Biochemist: What is the target?

Structural biologist: A cupin domain-containing protein from Nocardia puris, possibly just one domain of it. Our binder is an antibody Fv. All the structures, and every gain, loss or neutral effect, are computed rather than measured.

Biochemist: Here is the target sequence: MAAPRRGSAHVCAWRLTVAPGREPDAPHVLDRDEIFMVVAGRLDVCGRVLEAGESAVIPAGEPIAVGNPGDEPAVAHVVIAAGFEATMADGSTMSPPWAR

And the starting Fv, numbered sequentially along each chain: VH: DVQLQESGPSLVKPSQTLSLTCSVTGDLVSRRVWSWIRKFPGNRLEYMGYVLRRGITVYNPSLKSRISITRDTSKNQYYLDLNSVTTEDTATYYCANFANGYWGQGTLVTVSA VL: DIVLTQSPATLSVTPGNSVSLSCRASQSVGNYLHWYQQKSHESPRLLIKYVNELMSGIPSRFSGSGSGTDFTLSINSVETEDFGMYFCQQVWTLPVTFGGGTKLEIK

Predicted structure:
Amino acid sequence: MAAPRRGSAHVCAWRLTVAPGREPDAPHVLDRDEIFMVVAGRLDVCGRVLEAGESAVIPAGEPIAVGNPGDEPAVAHVVIAAGFEATMADGSTMSPPWAR
Amino acid sequence: DVQLQESGPSLVKPSQTLSLTCSVTGDLVSRRVWSWIRKFPGNRLEYMGYVLRRGITVYNPSLKSRISITRDTSKNQYYLDLNSVTTEDTATYYCANFANGYWGQGTLVTVSA
Amino acid sequence: DIVLTQSPATLSVTPGNSVSLSCRASQSVGNYLHWYQQKSHESPRLLIKYVNELMSGIPSRFSGSGSGTDFTLSINSVETEDFGMYFCQQVWTLPVTFGGGTKLEIK
């Protein structure tokens, strides 16, 4: 994992694992572009299904929801600028502590 | 004691741009997520869009081609521009912060020739 | 878009009696449902967040219940100040959407 508290002042990166059959959670909006790079399984990013070896960029301001329509774990590397904020549909915001 | 106040024209002609201002007191416009909502005749409410704390905008897809929400942190205001209006855009327009339940008093805008 | 259907459209009640207002979503919204009151010539007022979390300053005669697709706003012992429009709002996904409203009026 890369983050400001782990020696990366400008970028967060982590490994995301999504259990088989997981339905997407409530969508959120980020104030930075988010990159998904799938390394195993199938990942549903905003209704677009990515296979292993595929990548997608979700632009800042676009809703994000992640799920797994497959029967195997989905694994992706995720990258976003450090200090990002997430906004829920009700306008509430959060900034994950680990991303700072 | 946050207060929101809409201002702008009450009458706009078809095909023109509807432009409204929301003046915010009691908080900084840069500190919260602010939205525009409208209420049509017949009591139907429609979320139009909001502006995030860093200025990113998120619009209702039904309006995305016609709507612009901007802000001026020095005046502590944020704005609505709705292009190419028709009589179907006649509504009471509210500025609001959903998360904390702050709403302006609303302003009726009539679109008529 | 998630459609919220409120029923009845109009509910006539004698003050002192209790009422229940229904909101049904076209798909599950979990517990991401709010309730608003709007009286004549006033702005909407947020009554309840997340199904059952009563906002500060709202009388305890208001309560909410439900989950998923079926939600209820209950008003025990309706007072004359409670007459007006009531809207449900889903905040599960964008765009956020509102129900068509229930008008609560004096019988």

Where is the site?

Structural biologist: It covers the target's strands and loops at A26 to R32, around A60 to P63, and from G83 to T93. It mixes nonpolar side chains such as V29 and A89 with the acids D31, E85 and D90. Each variant is compared with the reference, the best design so far.

Biochemist: Take the mutation VL V91I, in CDR-L3. The valine packs against target D90.

Structural biologist: Predicted affinity decreases. No reliable pose emerges, so I can only guess that there is little room for an extra carbon.

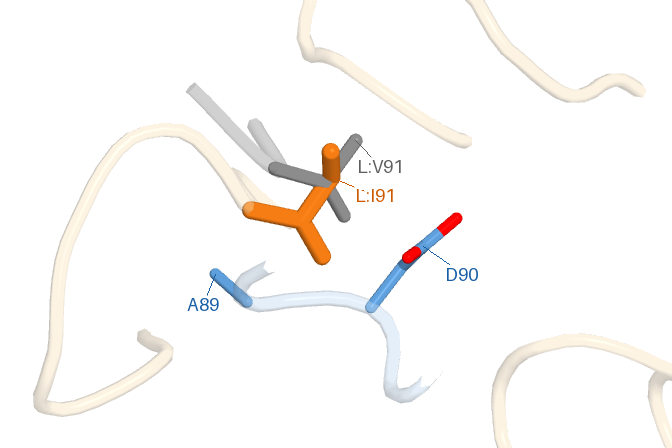
VL V91I near target A89 and D90, with the old side chain gray, the new one orange and target residues blue. These views use one predicted model apiece and draw its polar contacts as dashes; the text follows the consensus of the predictions, so the two can differ.

Biochemist: In CDR-H2, VH R54 forms a salt bridge with target D31, hydrogen bonds to the G83 backbone and lies against the like-charged R32. What about R54K?

Structural biologist: Predicted affinity is essentially unchanged. Lysine keeps the salt bridge and hydrogen bond and stays near R32, which probably makes it an adequate substitute.

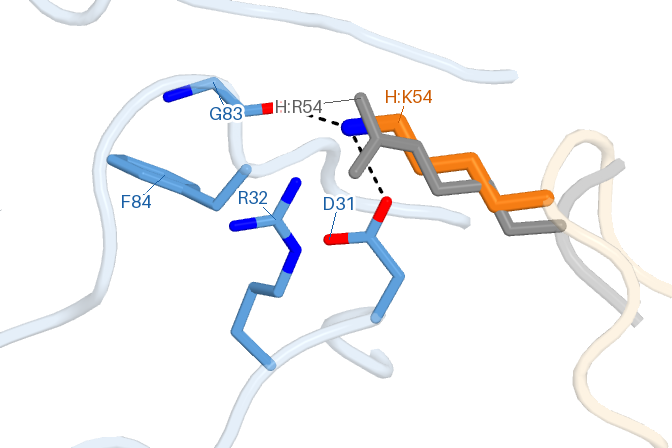
VH R54K with target D31, R32, G83 and F84.

Biochemist: And VH R54Y, at that same D31 contact?

Structural biologist: That is expected to hurt. The variant has no convincing pose; perhaps the large, rigid ring fits poorly between D31 and G83.

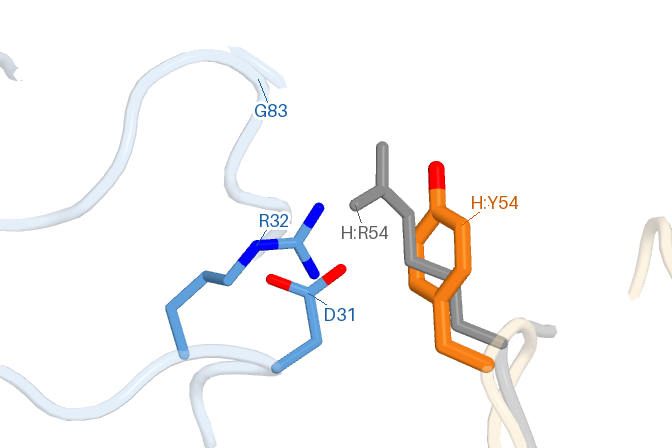
VH R54Y with target D31, R32 and G83.

Biochemist: VL L94, in CDR-L3, touches target A89. What does L94F do?

Structural biologist: It is predicted to strengthen binding, and becomes the reference. The ring keeps A89 and reaches target P27, H28, V29, P63 and M88, plausibly filling a largely nonpolar patch. Elsewhere, VH K64 gains a salt bridge with target E62 while VH V33 and Y50 lose contacts, so packing may not be the whole explanation.

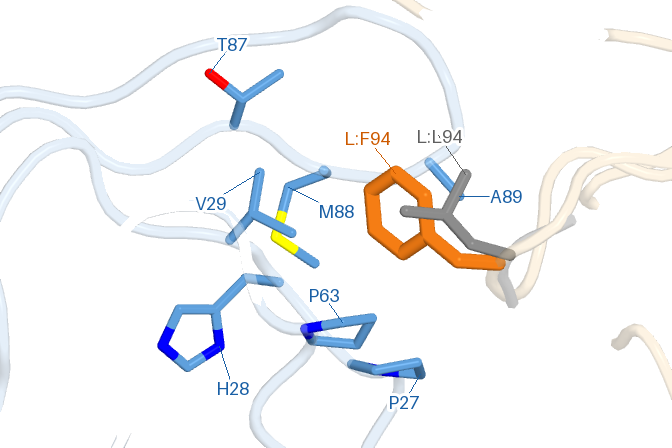
VL L94F with target P27, H28, V29, P63, M88 and A89.

Biochemist: Nearby, VL W92 rests on target A26. How does W92Y fare?

Structural biologist: The prediction hardly moves. Tyrosine also rests on A26, so the larger indole seems unnecessary.

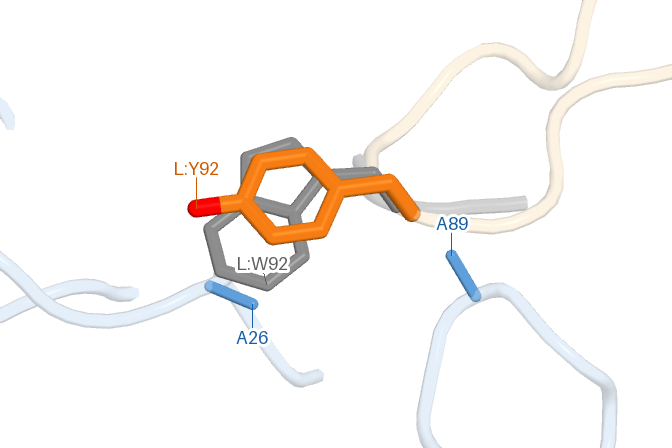
VL W92Y beside target A26 and A89.

Biochemist: And VL W92F, facing the same alanine?

Structural biologist: Again, no appreciable change is predicted. Phenylalanine keeps that contact, suggesting the ring needs no polar group.

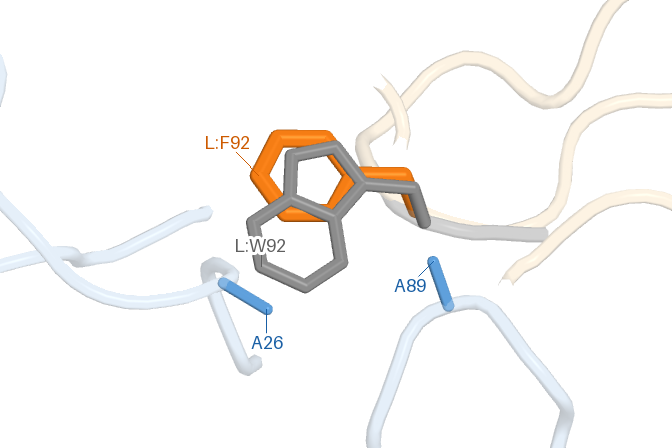
VL W92F beside target A26 and A89.

Biochemist: VL Y50, in CDR-L2, hydrogen bonds to target D90. What happens with Y50V?

Structural biologist: The expected effect is neutral. Valine makes no lasting target contact, but VH A99 regains a backbone hydrogen bond with D90, which may compensate. The reference keeps tyrosine.

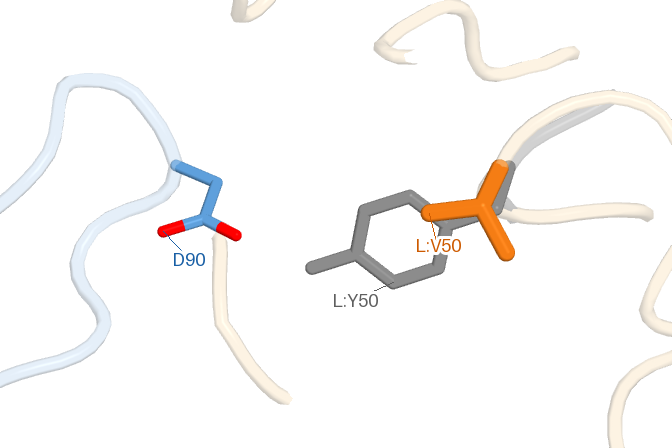
VL Y50V and target D90.

Biochemist: Consider VL F94T, replacing the ring that spans target P27, V29, P63 and their neighbors.

Structural biologist: Predicted affinity stays about level. Threonine touches only A89, so broad packing here is apparently not indispensable. Gains elsewhere might offset the loss: VH V33 meets target G91, VH A99 bonds with D90, and VL Y32 meets A26. Phenylalanine stays.

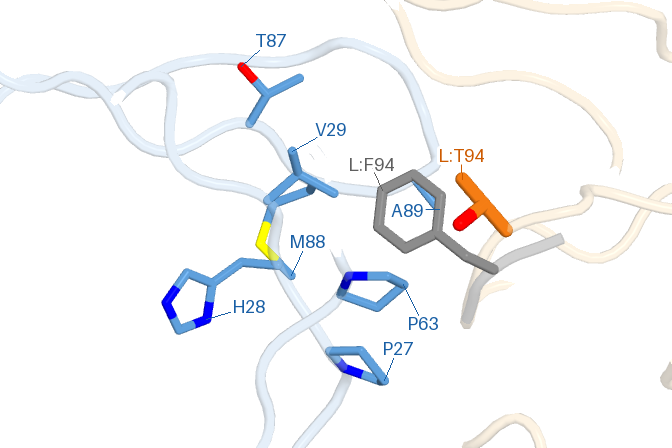
VL F94T with target P27, H28, V29, P63, M88 and A89.

Biochemist: Back in CDR-H2, VH L52 packs against target T87. What about L52D?

Structural biologist: It is predicted to destabilize the complex severely, and gives no dependable pose. A likely cause is that a carboxylate replaces nonpolar packing, paying to shed water while sitting near the target's acidic D31.

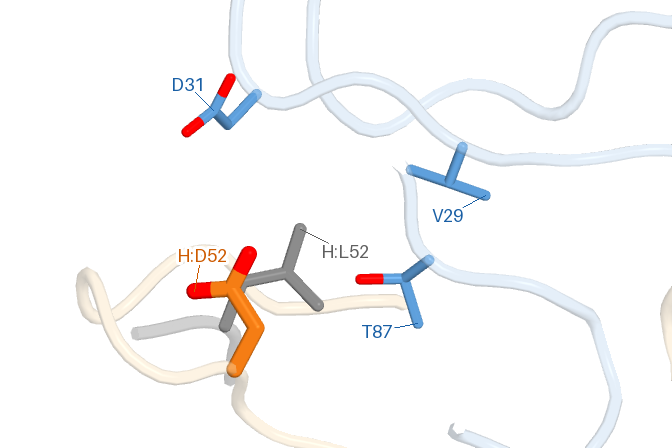
VH L52D with target V29, D31 and T87.

Biochemist: VH R53 makes a salt bridge with target E85 and a hydrogen bond to T93. How does R53Y compare?

Structural biologist: It is predicted to weaken binding. Tyrosine only grazes E85 and replaces neither interaction, so the missing charge pair probably matters.

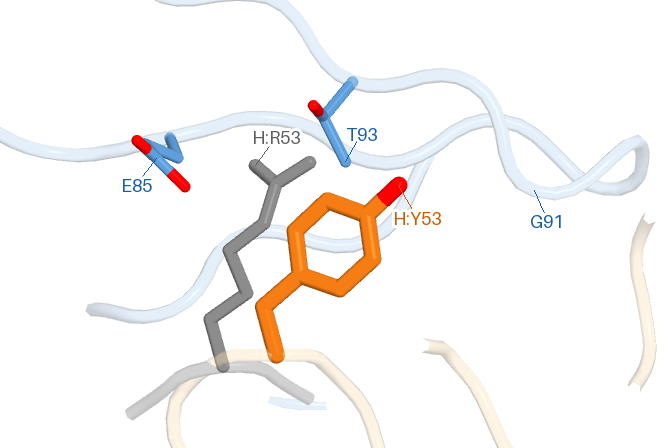
VH R53Y with target E85, G91 and T93.

Biochemist: VH V58 lies against target V29 and G61. What comes of V58T?

Structural biologist: Predicted affinity increases, and this variant becomes the reference. Threonine preserves both contacts and adds a hydrogen bond to the G61 backbone, the likely benefit of a hydroxyl on a valine-like shape. Meanwhile, VH V33 picks up target T87, and VH R53 loses its bond to T93.

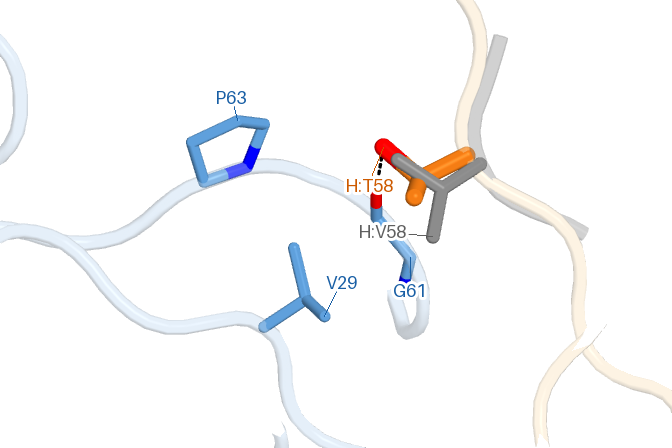
VH V58T with target V29, G61 and P63.

Biochemist: What of VL F94H, another ring on the patch around target V29 and P63?

Structural biologist: Predicted affinity decreases sharply. Histidine retains V29, P63 and A89 but gives up P27, H28 and M88, and VH V33, Y50 and T58 each lose packing. Threonine is tolerated with even less contact, so I suspect that polar ring nitrogens suit this patch badly and unsettle the neighbors.

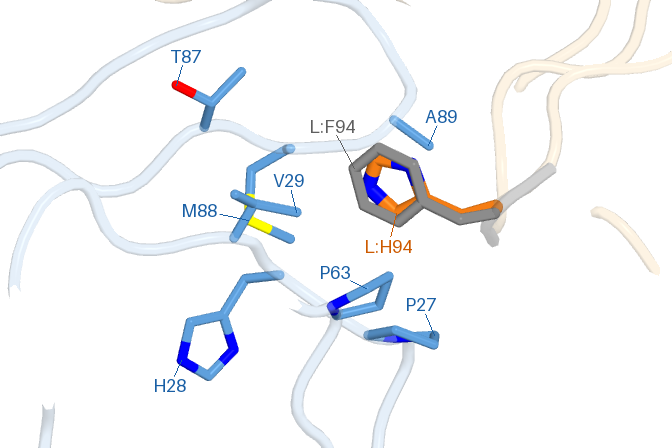
VL F94H with target P27, H28, V29, P63, M88 and A89.

Biochemist: And VH R53P, where arginine pairs with target E85?

Structural biologist: It is expected to hurt. Like tyrosine, proline scarcely reaches E85, again pointing to the lost salt bridge. It may also constrain the loop.

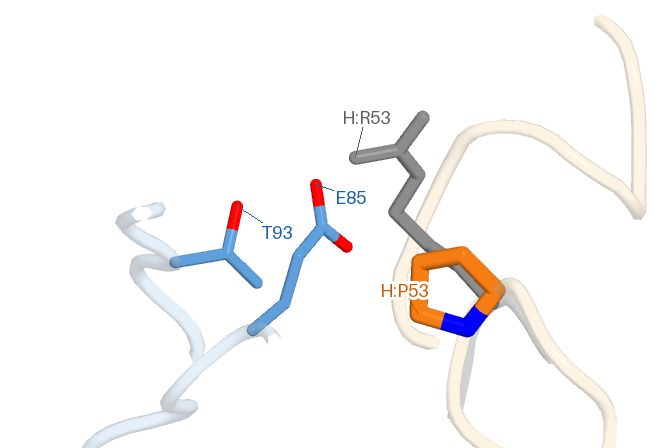
VH R53P with target E85 and T93.

Biochemist: What does VH R54H do, given the arginine's links to target D31 and the G83 backbone?

Structural biologist: Predicted binding is much the same. Histidine hydrogen bonds to D31 and leans on E85, while VH R53 recovers its bond to T93. A polar contact with D31 may therefore suffice without a salt bridge. We carry arginine forward.

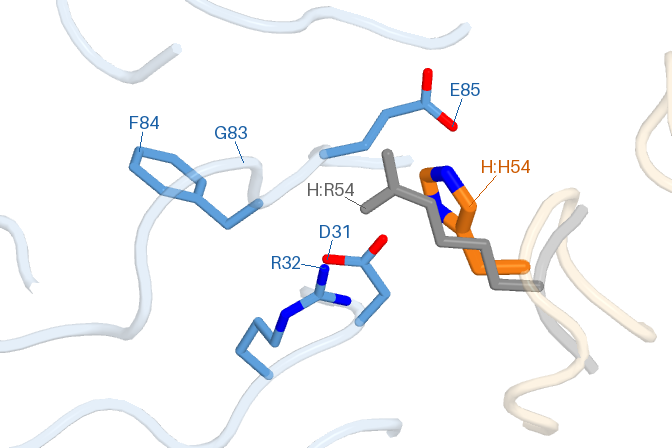
VH R54H with target D31, R32, G83 and E85.

Biochemist: VL T93 sits against target P27. What about T93N?

Structural biologist: It is expected neither to help nor to hurt. Asparagine packs on P27 too, so either small polar residue seems to serve.

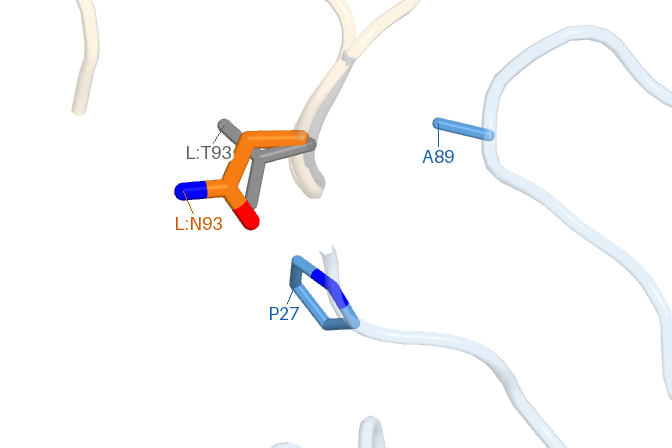
VL T93N near target P27 and A89.

Biochemist: How about VL F94D, where the phenyl ring covers target V29, P63 and A89?

Structural biologist: That is predicted to weaken binding greatly, with no trustworthy pose. Burying a negative charge against this mostly nonpolar surface is presumably costly.

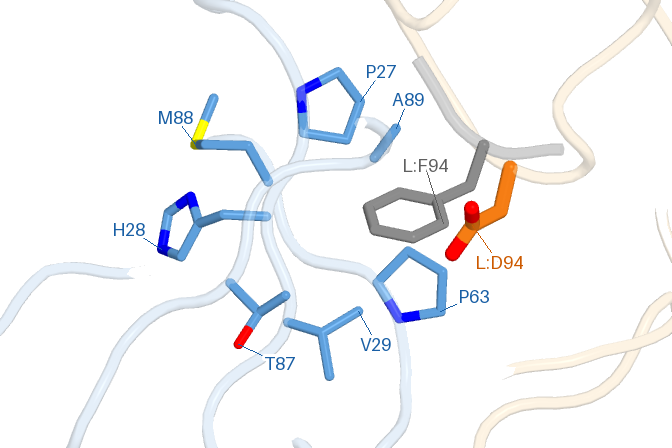
VL F94D with target P27, H28, V29, P63, M88 and A89.

Biochemist: VH I56, in CDR-H2, contacts target D31 and A60. What follows from I56T?

Structural biologist: It is predicted to stabilize the complex, and becomes the reference. Threonine touches the same residues, and VH R53 bonds to target T93 again. The local contacts don't explain the gain, though a smaller, more polar group may sit more comfortably beside D31.

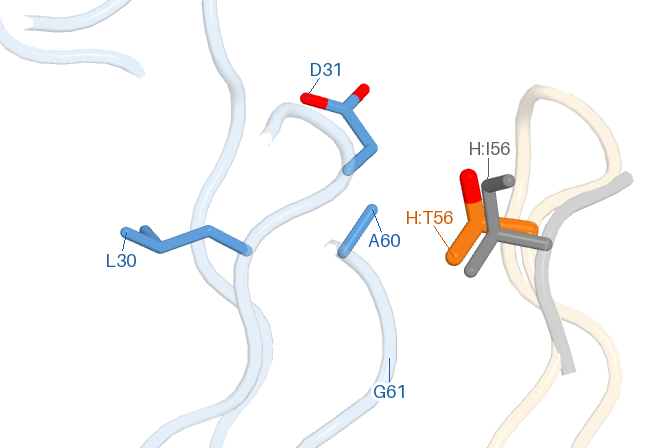
VH I56T with target L30, D31, A60 and G61.

Biochemist: And VL F94Y, adding a hydroxyl to the ring lying between target P27 and M88?

Structural biologist: Predicted affinity holds roughly steady. Tyrosine keeps the packing and adds hydrogen bonds to the backbone of target T87 and M88. Those may merely repay the cost of taking the hydroxyl out of water. The reference retains phenylalanine.

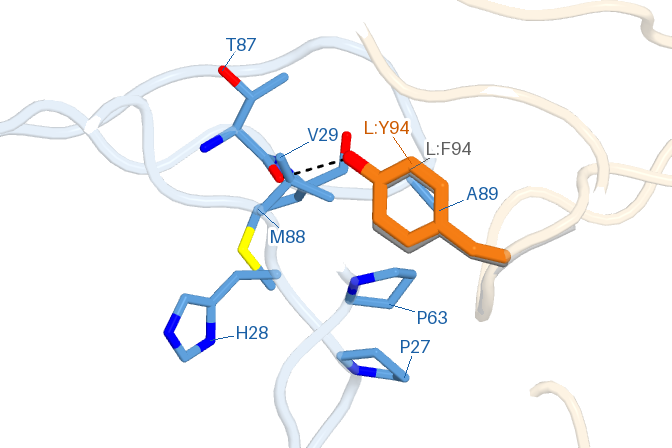
VL F94Y with target P27, V29, P63, T87, M88 and A89.

Biochemist: Which design is best overall?

Structural biologist: The one combining VL L94F, VH V58T and VH I56T. Its predicted binding is far stronger than the starting design's, although confidence in the modelled interface is only moderate.

Its sequence is: VH: DVQLQESGPSLVKPSQTLSLTCSVTGDLVSRRVWSWIRKFPGNRLEYMGYVLRRGTTTYNPSLKSRISITRDTSKNQYYLDLNSVTTEDTATYYCANFANGYWGQGTLVTVSA VL: DIVLTQSPATLSVTPGNSVSLSCRASQSVGNYLHWYQQKSHESPRLLIKYVNELMSGIPSRFSGSGSGTDFTLSINSVETEDFGMYFCQQVWTFPVTFGGGTKLEIK

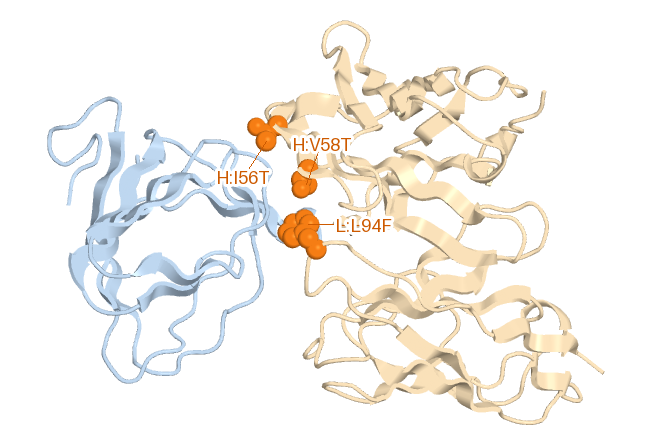
The final complex, with the target pale blue, the binder pale orange and side chains that differ from the start as orange spheres.

Biochemist: So what does this target want from a binder?

Structural biologist: The predictions favor an interface carried by CDR-H2 and CDR-L3. In VH, they favor leucine at 52 against target V29 and T87, arginine at 53 for E85, and threonines at 56 and 58, the latter bonding to the G61 backbone. VH 54 accepts arginine, lysine or histidine as a partner for D31.

In VL, they favor phenylalanine or tyrosine at 94, over the patch around target V29, P63 and A89, though threonine is tolerated. Valine suits VL 91, while VL 50, 92 and 93 accommodate the substitutions considered.

Above all, the predictions argue against aspartate at VH 52 and aspartate or histidine at VL 94. They also disfavor giving up the VH 53 salt bridge, tyrosine at VH 54 and isoleucine at VL 91.